# A nanobody against a clostridial ABC transporter-related protein

The starting design was a 123-residue nanobody (VHH), modelled against a largely helical surface of an ABC transporter-related protein from Clostridia. All structures and effects described here were computed from a model's appraisal of the interface, not measured.

Target sequence: MIEVVNVKKSFENRELFECKNLTFEKRGLYIVKGPNGCGKTTFLKMLFGKDKEYSGRIHNLFKKNIMLPQQPYFFKGSVEYNLALALSHERLKSAQEVLKMFGVPIKANINQLSAGQRQLVSFLRAFCIPSDVLFLDEPDSFLDKDVKEFVYKLIEDEAQKRCIIVVTHHQGAALKGNVIRFENGQIIKEGELYK

Starting nanobody: EVQLVESGGGVVQPGGSLRLSCAASGFALSNSFNYWYRQAAGIERELIASITTSGNTYYVDSVKGRFTISRDNSENTMYLQMNSLRAEDTGLYYCTAFKAGGRDDIGLIKAYWGQGTLVTVSS

Folding the sequences together gives this model.
Amino acid sequence: MIEVVNVKKSFENRELFECKNLTFEKRGLYIVKGPNGCGKTTFLKMLFGKDKEYSGRIHNLFKKNIMLPQQPYFFKGSVEYNLALALSHERLKSAQEVLKMFGVPIKANINQLSAGQRQLVSFLRAFCIPSDVLFLDEPDSFLDKDVKEFVYKLIEDEAQKRCIIVVTHHQGAALKGNVIRFENGQIIKEGELYK
Amino acid sequence: EVQLVESGGGVVQPGGSLRLSCAASGFALSNSFNYWYRQAAGIERELIASITTSGNTYYVDSVKGRFTISRDNSENTMYLQMNSLRAEDTGLYYCTAFKAGGRDDIGLIKAYWGQGTLVTVSS
Repeated sequence: MIEVVNVKKSFENRELFECKNLTFEKRGLYIVKGPNGCGKTTFLKMLFGKDKEYSGRIHNLFKKNIMLPQQPYFFKGSVEYNLALALSHERLKSAQEVLKMFGVPIKANINQLSAGQRQLVSFLRAFCIPSDVLFLDEPDSFLDKDVKEFVYKLIEDEAQKRCIIVVTHHQGAALKGNVIRFENGQIIKEGELYK
Repeated sequence: EVQLVESGGGVVQPGGSLRLSCAASGFALSNSFNYWYRQAAGIERELIASITTSGNTYYVDSVKGRFTISRDNSENTMYLQMNSLRAEDTGLYYCTAFKAGGRDDIGLIKAYWGQGTLVTVSS
């Protein structure tokens, strides 16, 4: 699990946000919401352990952490090459079948793909690596409606088996889970079900 | 325990119709993404139609307007209605379902396949 205790984050001596007490359990879906520029990506990096410049304590006890960043990196080469660097044979095969299903050419150079196609490749790369916690920074960016439905269903099902923390802007998203909201510089867990 | 069983294949004349069925057991089709593939001799399997968990459908151009995919969630069965059949529609037809793996399969996407049902459009 991850425990956040009395955390304050500042940028250039100005406070971005504060989180007094927040826990992410071993399993479940956590949906981080708030306006653009409020610090959602920064908070995700802090939870992941990539950003350590804050006051207070974040105790991330997960052994294996995987992140889909907002700006995913690709090596020069094919889609297949990029996936094979990260995925075992069985997982590579299943990711490739999903890509074929949505018309993504697996032997094409990564630079030949649309933004939505690259996003799906990057999502599958992060999703298919086994981890205790999965951090997803806007996984649905650039995706067509049918691809979004597929990605959301996978996320919801997988959250029953591991902790998944998602940053999203979409108010109409079909994701069901624990809502974490940025309001007036405070990060709070909503007590109500989010539809 | 998970099974997909296709049925309804056979021999038809060009211009004829067939209805394929895919009965699922061990999981609910409504909780997965469901597809029909076909495979002609010596060729890789090709996707021909899909239906999402919300019921949205997709068809490749070669079957669009002739084939209809549907799902009956109460019978846990998916269908492919094939009209105006052509010789090039001859092949082995598979139903598939894609879903997240079980409790012990973190980050695995599972594909379940049926055995296939043969459609022959005689020339």

Residues are numbered sequentially along each chain, without an antibody numbering scheme. The binder's CDR1 laid Phe33 against target Glu149, Phe150 and Lys153, and Tyr35 against target Met101. In CDR2, Thr52 and Ser54 hydrogen-bonded to target Glu149. CDR3 packed against the target through Phe98, Ile106, Leu108 and Ile109, while its backbone hydrogen-bonded to target Arg91, Ser94, Glu158 and Lys161.

Each design was made from, and compared with, the best one up to that point, called the reference.

## 1. T52K

The predicted affinity for the target decreased following T52K, with the starting design as reference. Binder Thr52 had hydrogen-bonded to target Glu149. Although lysine can pair with glutamate, this design could not be placed reliably on the target. The position may have suited a short hydroxyl-bearing side chain better than a long charged one. Thr52 was retained.

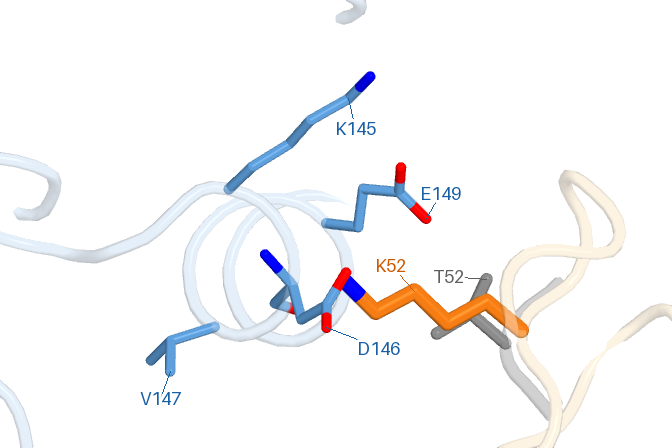
T52K is laid onto the earlier design's pose near target Lys145, Asp146 and Glu149, with the old side chain gray, the new one orange and target residues blue. Throughout, dashed lines are the polar contacts of just the one model drawn; the text counts only contacts that most of the models share.

## 2. I109F

For I109F, the computed change in binding was a decrease. In CDR3, Ile109 had rested against target Val98, Phe127 and Leu154, with its backbone bonded to target Ser94. Phenylalanine preserved the hydrophobic character but gave no dependable pose, which suggested that this patch was also sensitive to shape. The reference stood.

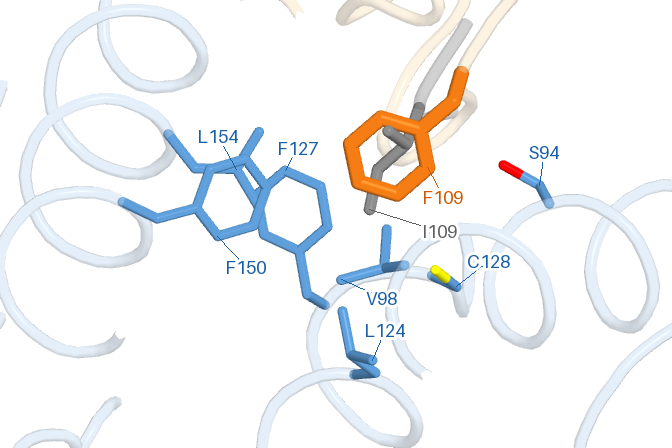
I109F is shown among target residues including Ser94, Val98, Phe127 and Leu154.

## 3. Y58K

The Y58K design was expected to bind the target more avidly than the reference. Tyr58, in CDR2, had made no lasting contact. Lysine formed salt bridges with target Asp144 and Asp146 and packed against the latter, so the gain probably came from bringing a positive charge to an acidic patch. Y58K was carried forward.

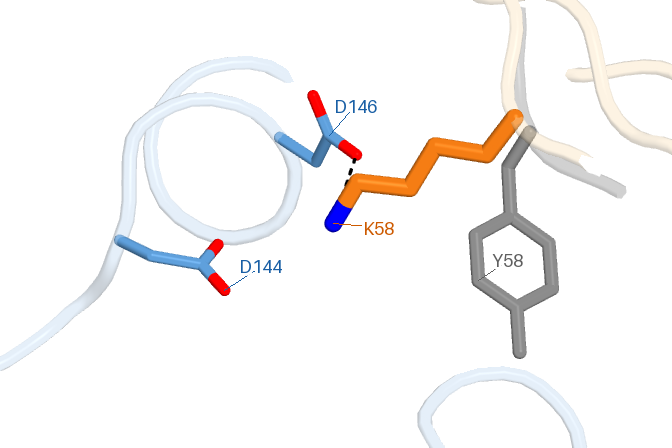
Y58K is shown beside target Asp144 and Asp146.

## 4. R103K

With the replacement R103K, the binder was predicted to bind about as strongly as the reference. Arg103, in CDR3, had lain near the like charge of target Arg27, whereas lysine only grazed target Lys161. The replacement kept a positive charge in basic surroundings and added no substantial contact. It was not adopted.

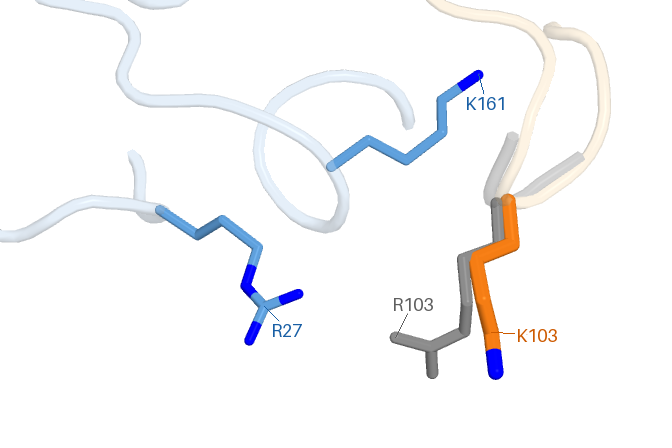
R103K is shown with target Arg27 and Lys161.

## 5. G101W

Carrying G101W, the binder was predicted to attach less firmly. The backbone of Gly101, in CDR3, had hydrogen-bonded to target Lys161; tryptophan lost that bond and merely brushed the lysine. Glycine permits backbone conformations that other residues disfavor, and the bond may have depended on one. Gly101 stayed.

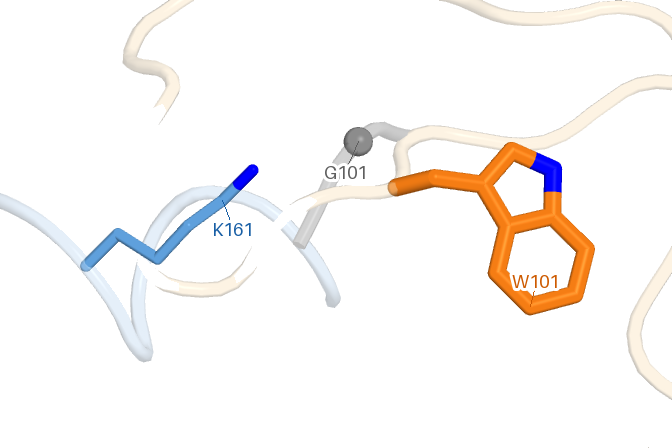
G101W is shown next to target Lys161.

## 6. N56R

Applied to the reference, N56R was predicted to benefit binding. Asn56, in CDR2, had scarcely reached target Lys145 and Glu149. Arginine made salt bridges with target Asp146 and Glu149, packed against target Lys145 and hydrogen-bonded to its backbone. These contacts, suited to a long side chain ending in a guanidinium group, apparently outweighed the nearby positive charge of that lysine. The binder's Phe33 meanwhile lost its packing against target Lys153. N56R/Y58K became the reference.

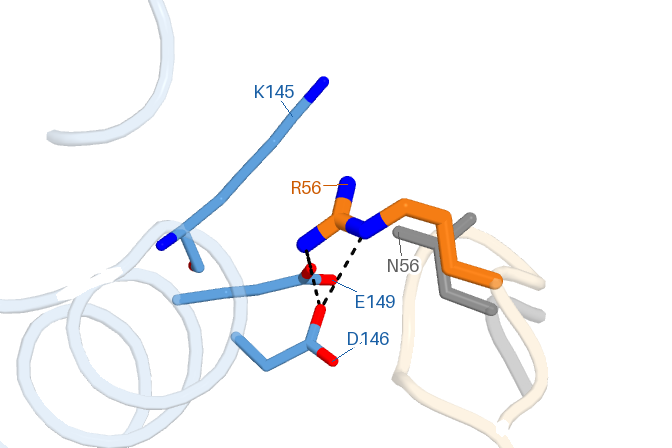
N56R is shown with target Lys145, Asp146 and Glu149.

## 7. R103W

Modelled affinity fell following R103W. In this reference, binder Arg103 made only glancing contact with target Lys161, and tryptophan made similarly slight contact with target Arg27 and Lys161. The contacts did not explain the loss, though a large aromatic ring may have been ill suited to so polar a site. Arginine was kept.

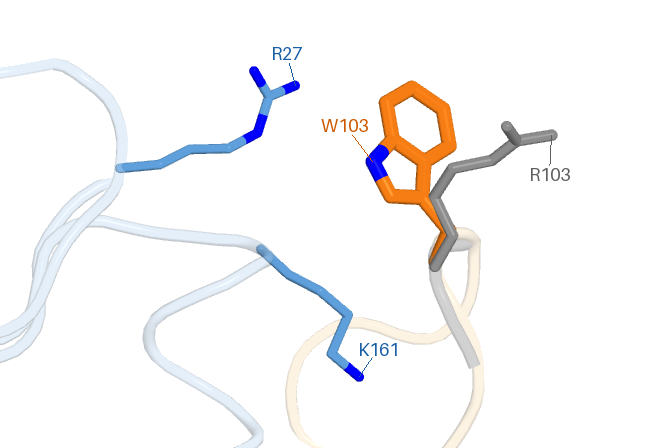
R103W is shown near target Arg27 and Lys161.

## 8. T53H

For T53H, essentially no change in binding was computed. Thr53, in CDR2, had hydrogen-bonded to target Glu149 through both backbone and side chain. Histidine kept only the backbone bond but packed against target Lys153, as binder Phe33 now did again. Elsewhere, packing was lost between binder Lys58 and target Asp146, and between binder Ile109 and target Cys128. Gains and losses seemed to cancel, and the reference was unchanged.

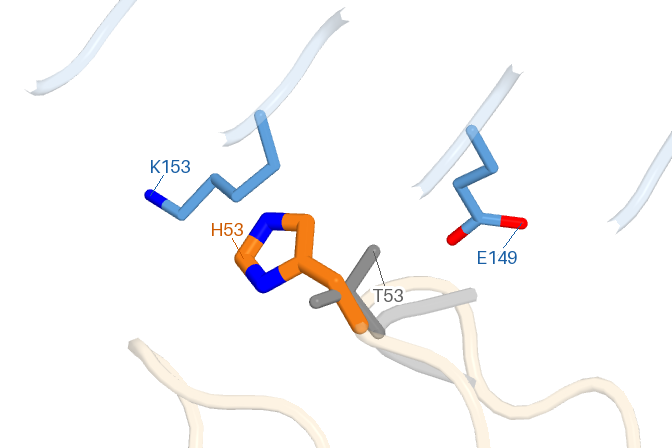
T53H is shown with target Glu149 and Lys153.

## 9. I109A

The I109A design was expected to bind far less avidly than the reference. Binder Ile109 had packed against target Val98, Phe127, Cys128 and Leu154, and with alanine the binder's placement became uncertain. A methyl group presumably left that hydrophobic surface poorly covered. Together with I109F, this suggested a site that needed aliphatic bulk of a particular size and shape. Ile109 was retained.

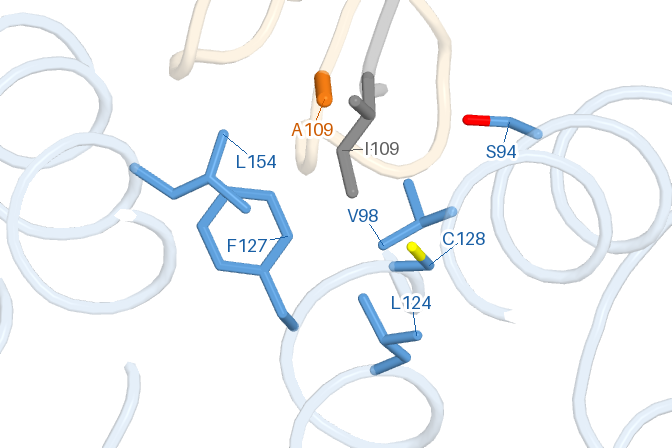
I109A is laid onto the earlier design's pose among target residues including Val98, Phe127, Cys128 and Leu154.

## 10. G101M

Altered by G101M, the binder was predicted to bind much less strongly. Like tryptophan, methionine gave up the backbone hydrogen bond to target Lys161 and left only a marginal contact. That a flexible side chain lost the same bond as a rigid ring pointed to the removal of glycine as the likely cause. The replacement was set aside.

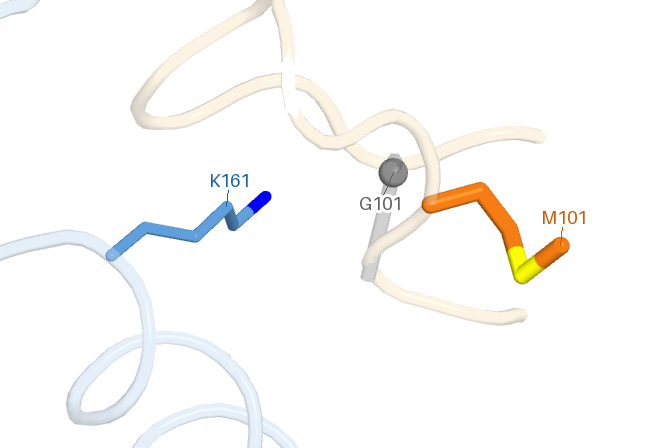
G101M is shown beside target Lys161.

## 11. Y35G

Carrying Y35G, the binder was predicted to attach more firmly. Tyr35, in CDR1, had packed against target Met101, and glycine made no persistent contact in its place. Other residues took over: binder Phe33 left target Glu149 and gained packing against target Met101 and Phe102, while Leu47 of the binder's framework also met that methionine. Removing the tyrosine ring may have let these hydrophobic groups fit together more closely. Y35G/N56R/Y58K became the reference.

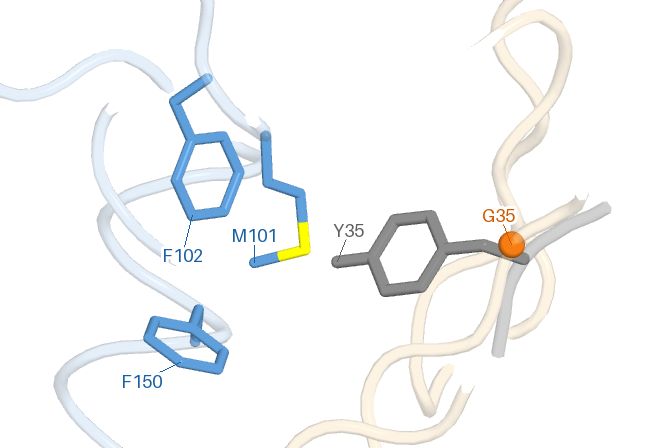
Y35G is shown with target Met101, Phe102 and Phe150.

## 12. K99M

Applied to this reference, K99M was predicted to be roughly neutral for binding. At this CDR3 position, lysine and methionine alike only skimmed target Leu154, apparently too lightly for a more hydrophobic side chain to matter. Lys99 remained.

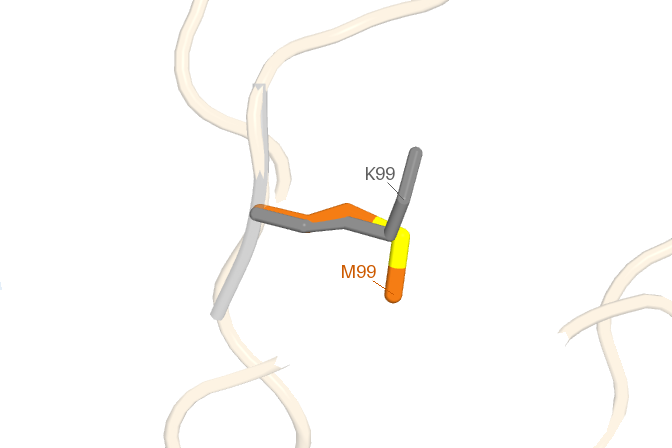
K99M is shown with no target residue close enough to be drawn.

## 13. K58Y

Predicted affinity dropped sharply following K58Y, which restored the starting residue. Binder Lys58 by now made only slight contact with target Asp144 and Asp146, and tyrosine held no consistent contact. In addition, binder Thr52 lost its hydrogen bond to target Glu149, and binder Phe98 its packing against target Val98 and Phe150. The lysine's direct contacts were too modest to explain so large an effect, but its attraction to the acidic patch may have helped seat the whole binder. Lys58 was kept.

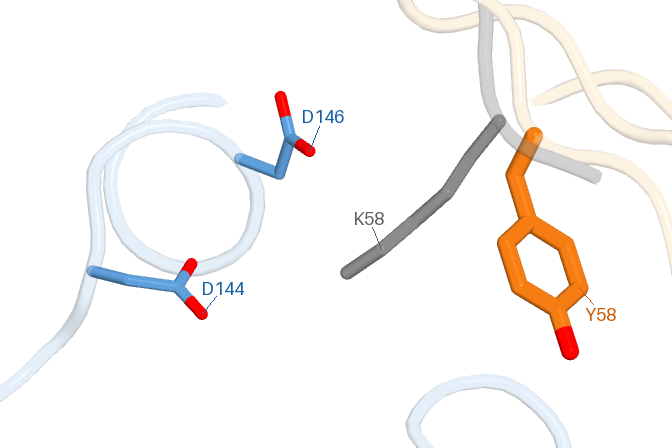
K58Y is shown near target Asp144 and Asp146.

## 14. G101W

For G101W, now made on Y35G/N56R/Y58K, the computed change in binding was again a decrease. As in design 5, the backbone hydrogen bond to target Lys161 gave way to a faint contact. The intervening replacements in CDR1 and CDR2 did not appear to have relaxed the preference for glycine, which stayed.

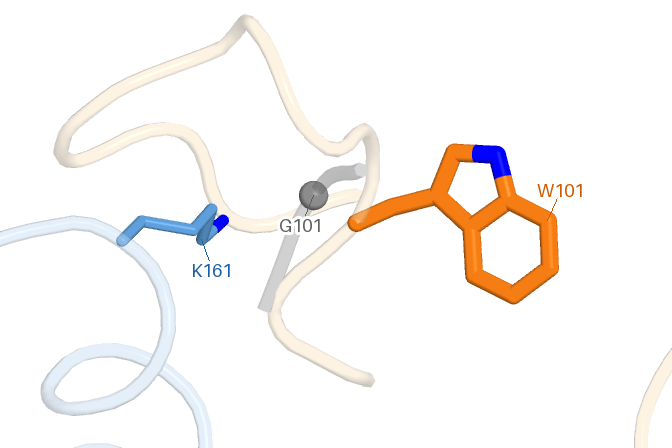
G101W is shown with target Lys161.

## 15. R103E

The R103E design was expected to bind about as avidly as the reference. Where binder Arg103 had only grazed target Lys161, glutamate formed a salt bridge with target Arg27. An ion pair at the edge of an interface often does little more than repay the cost of displacing water, which may have been the case here. The replacement was not carried forward.

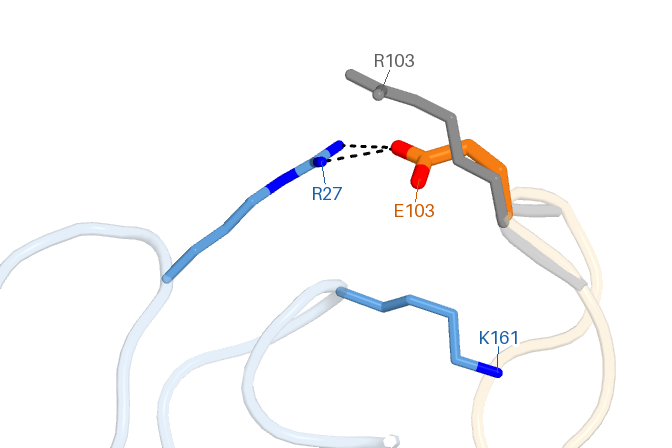
R103E is shown beside target Arg27 and Lys161.

## 16. R103Q

With R103Q, the binder was predicted to bind about as strongly as before. Glutamine traded the arginine's light contact with target Lys161 for light contacts with target Arg27, Gln160 and Lys161. Positive, negative and neutral polar residues had thus fared alike, suggesting that charge mattered little here. The reference kept Arg103.

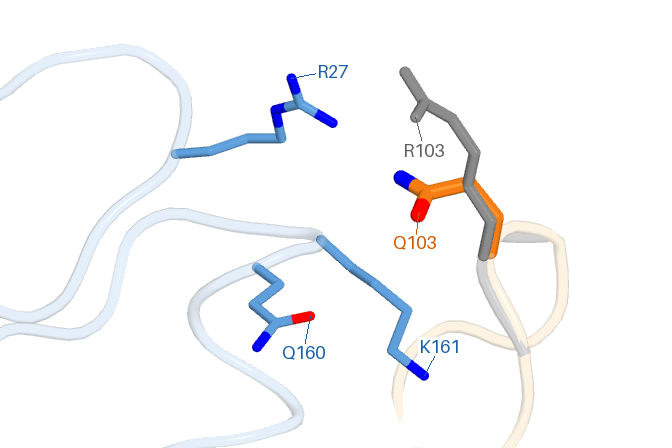
R103Q is shown with target Arg27, Gln160 and Lys161.

## 17. I106N

Carrying I106N, the binder was predicted to attach less firmly. Ile106, in CDR3, had packed against target Pro130, Lys161 and Arg162. Asparagine preserved the backbone bond to target Arg91 and added a hydrogen bond to the backbone of target Ser131, but packed only against Arg162. The new bond probably could not replace nonpolar contact with the proline ring and the lysine's hydrocarbon chain. Ile106 was retained.

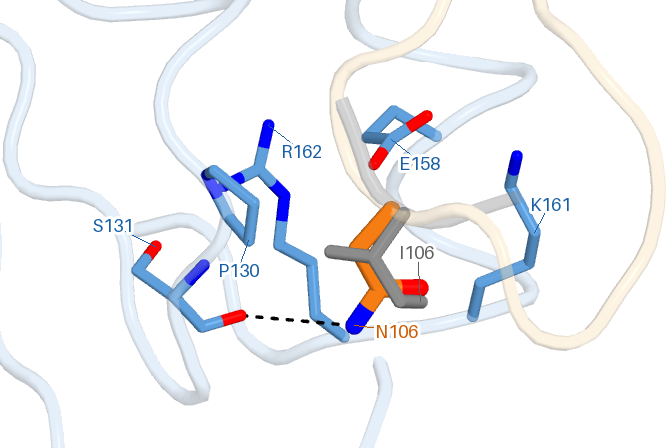
I106N is shown among target Pro130, Ser131, Glu158, Lys161 and Arg162.

## The final design and the target's preferences

The highest-ranked design was Y35G/N56R/Y58K, from design 11. It was predicted to bind far better than the start, and its interface was modelled with confidence.

Final nanobody: EVQLVESGGGVVQPGGSLRLSCAASGFALSNSFNGWYRQAAGIERELIASITTSGRTKYVDSVKGRFTISRDNSENTMYLQMNSLRAEDTGLYYCTAFKAGGRDDIGLIKAYWGQGTLVTVSS

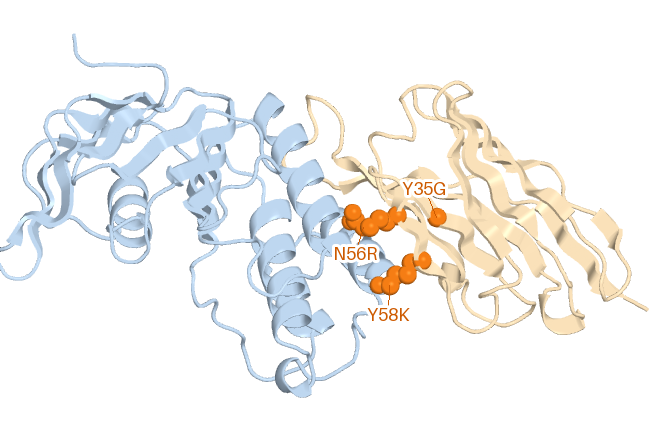
The whole final complex is shown with the target pale blue, the binder pale orange and the side chains that differ from the start as orange spheres.

Opposite the target's acidic Asp144, Asp146 and Glu149, the predictions favored long, positive side chains at binder positions 56 and 58, alongside the short hydroxyl-bearing Thr52, Thr53 and Ser54. Placement of the charge mattered, since lysine at position 52 was disfavored. Opposite target Met101 and its neighbors, they favored hydrophobic packing by binder Phe33, Leu47 and Phe98, with glycine preferred to tyrosine at position 35.

In CDR3, the predictions favored isoleucine at position 109 against target Val98, Phe127, Cys128 and Leu154, isoleucine at 106 against target Pro130, and glycine at 101 with its backbone bond to target Lys161. They argued against alanine or phenylalanine at binder position 109, a polar amide at 106, large side chains at 101 and a return to tyrosine at 58. Latitude lay at binder positions 53 and 99, which accepted histidine and methionine respectively, and at 103, which tolerated polar side chains regardless of charge but not tryptophan.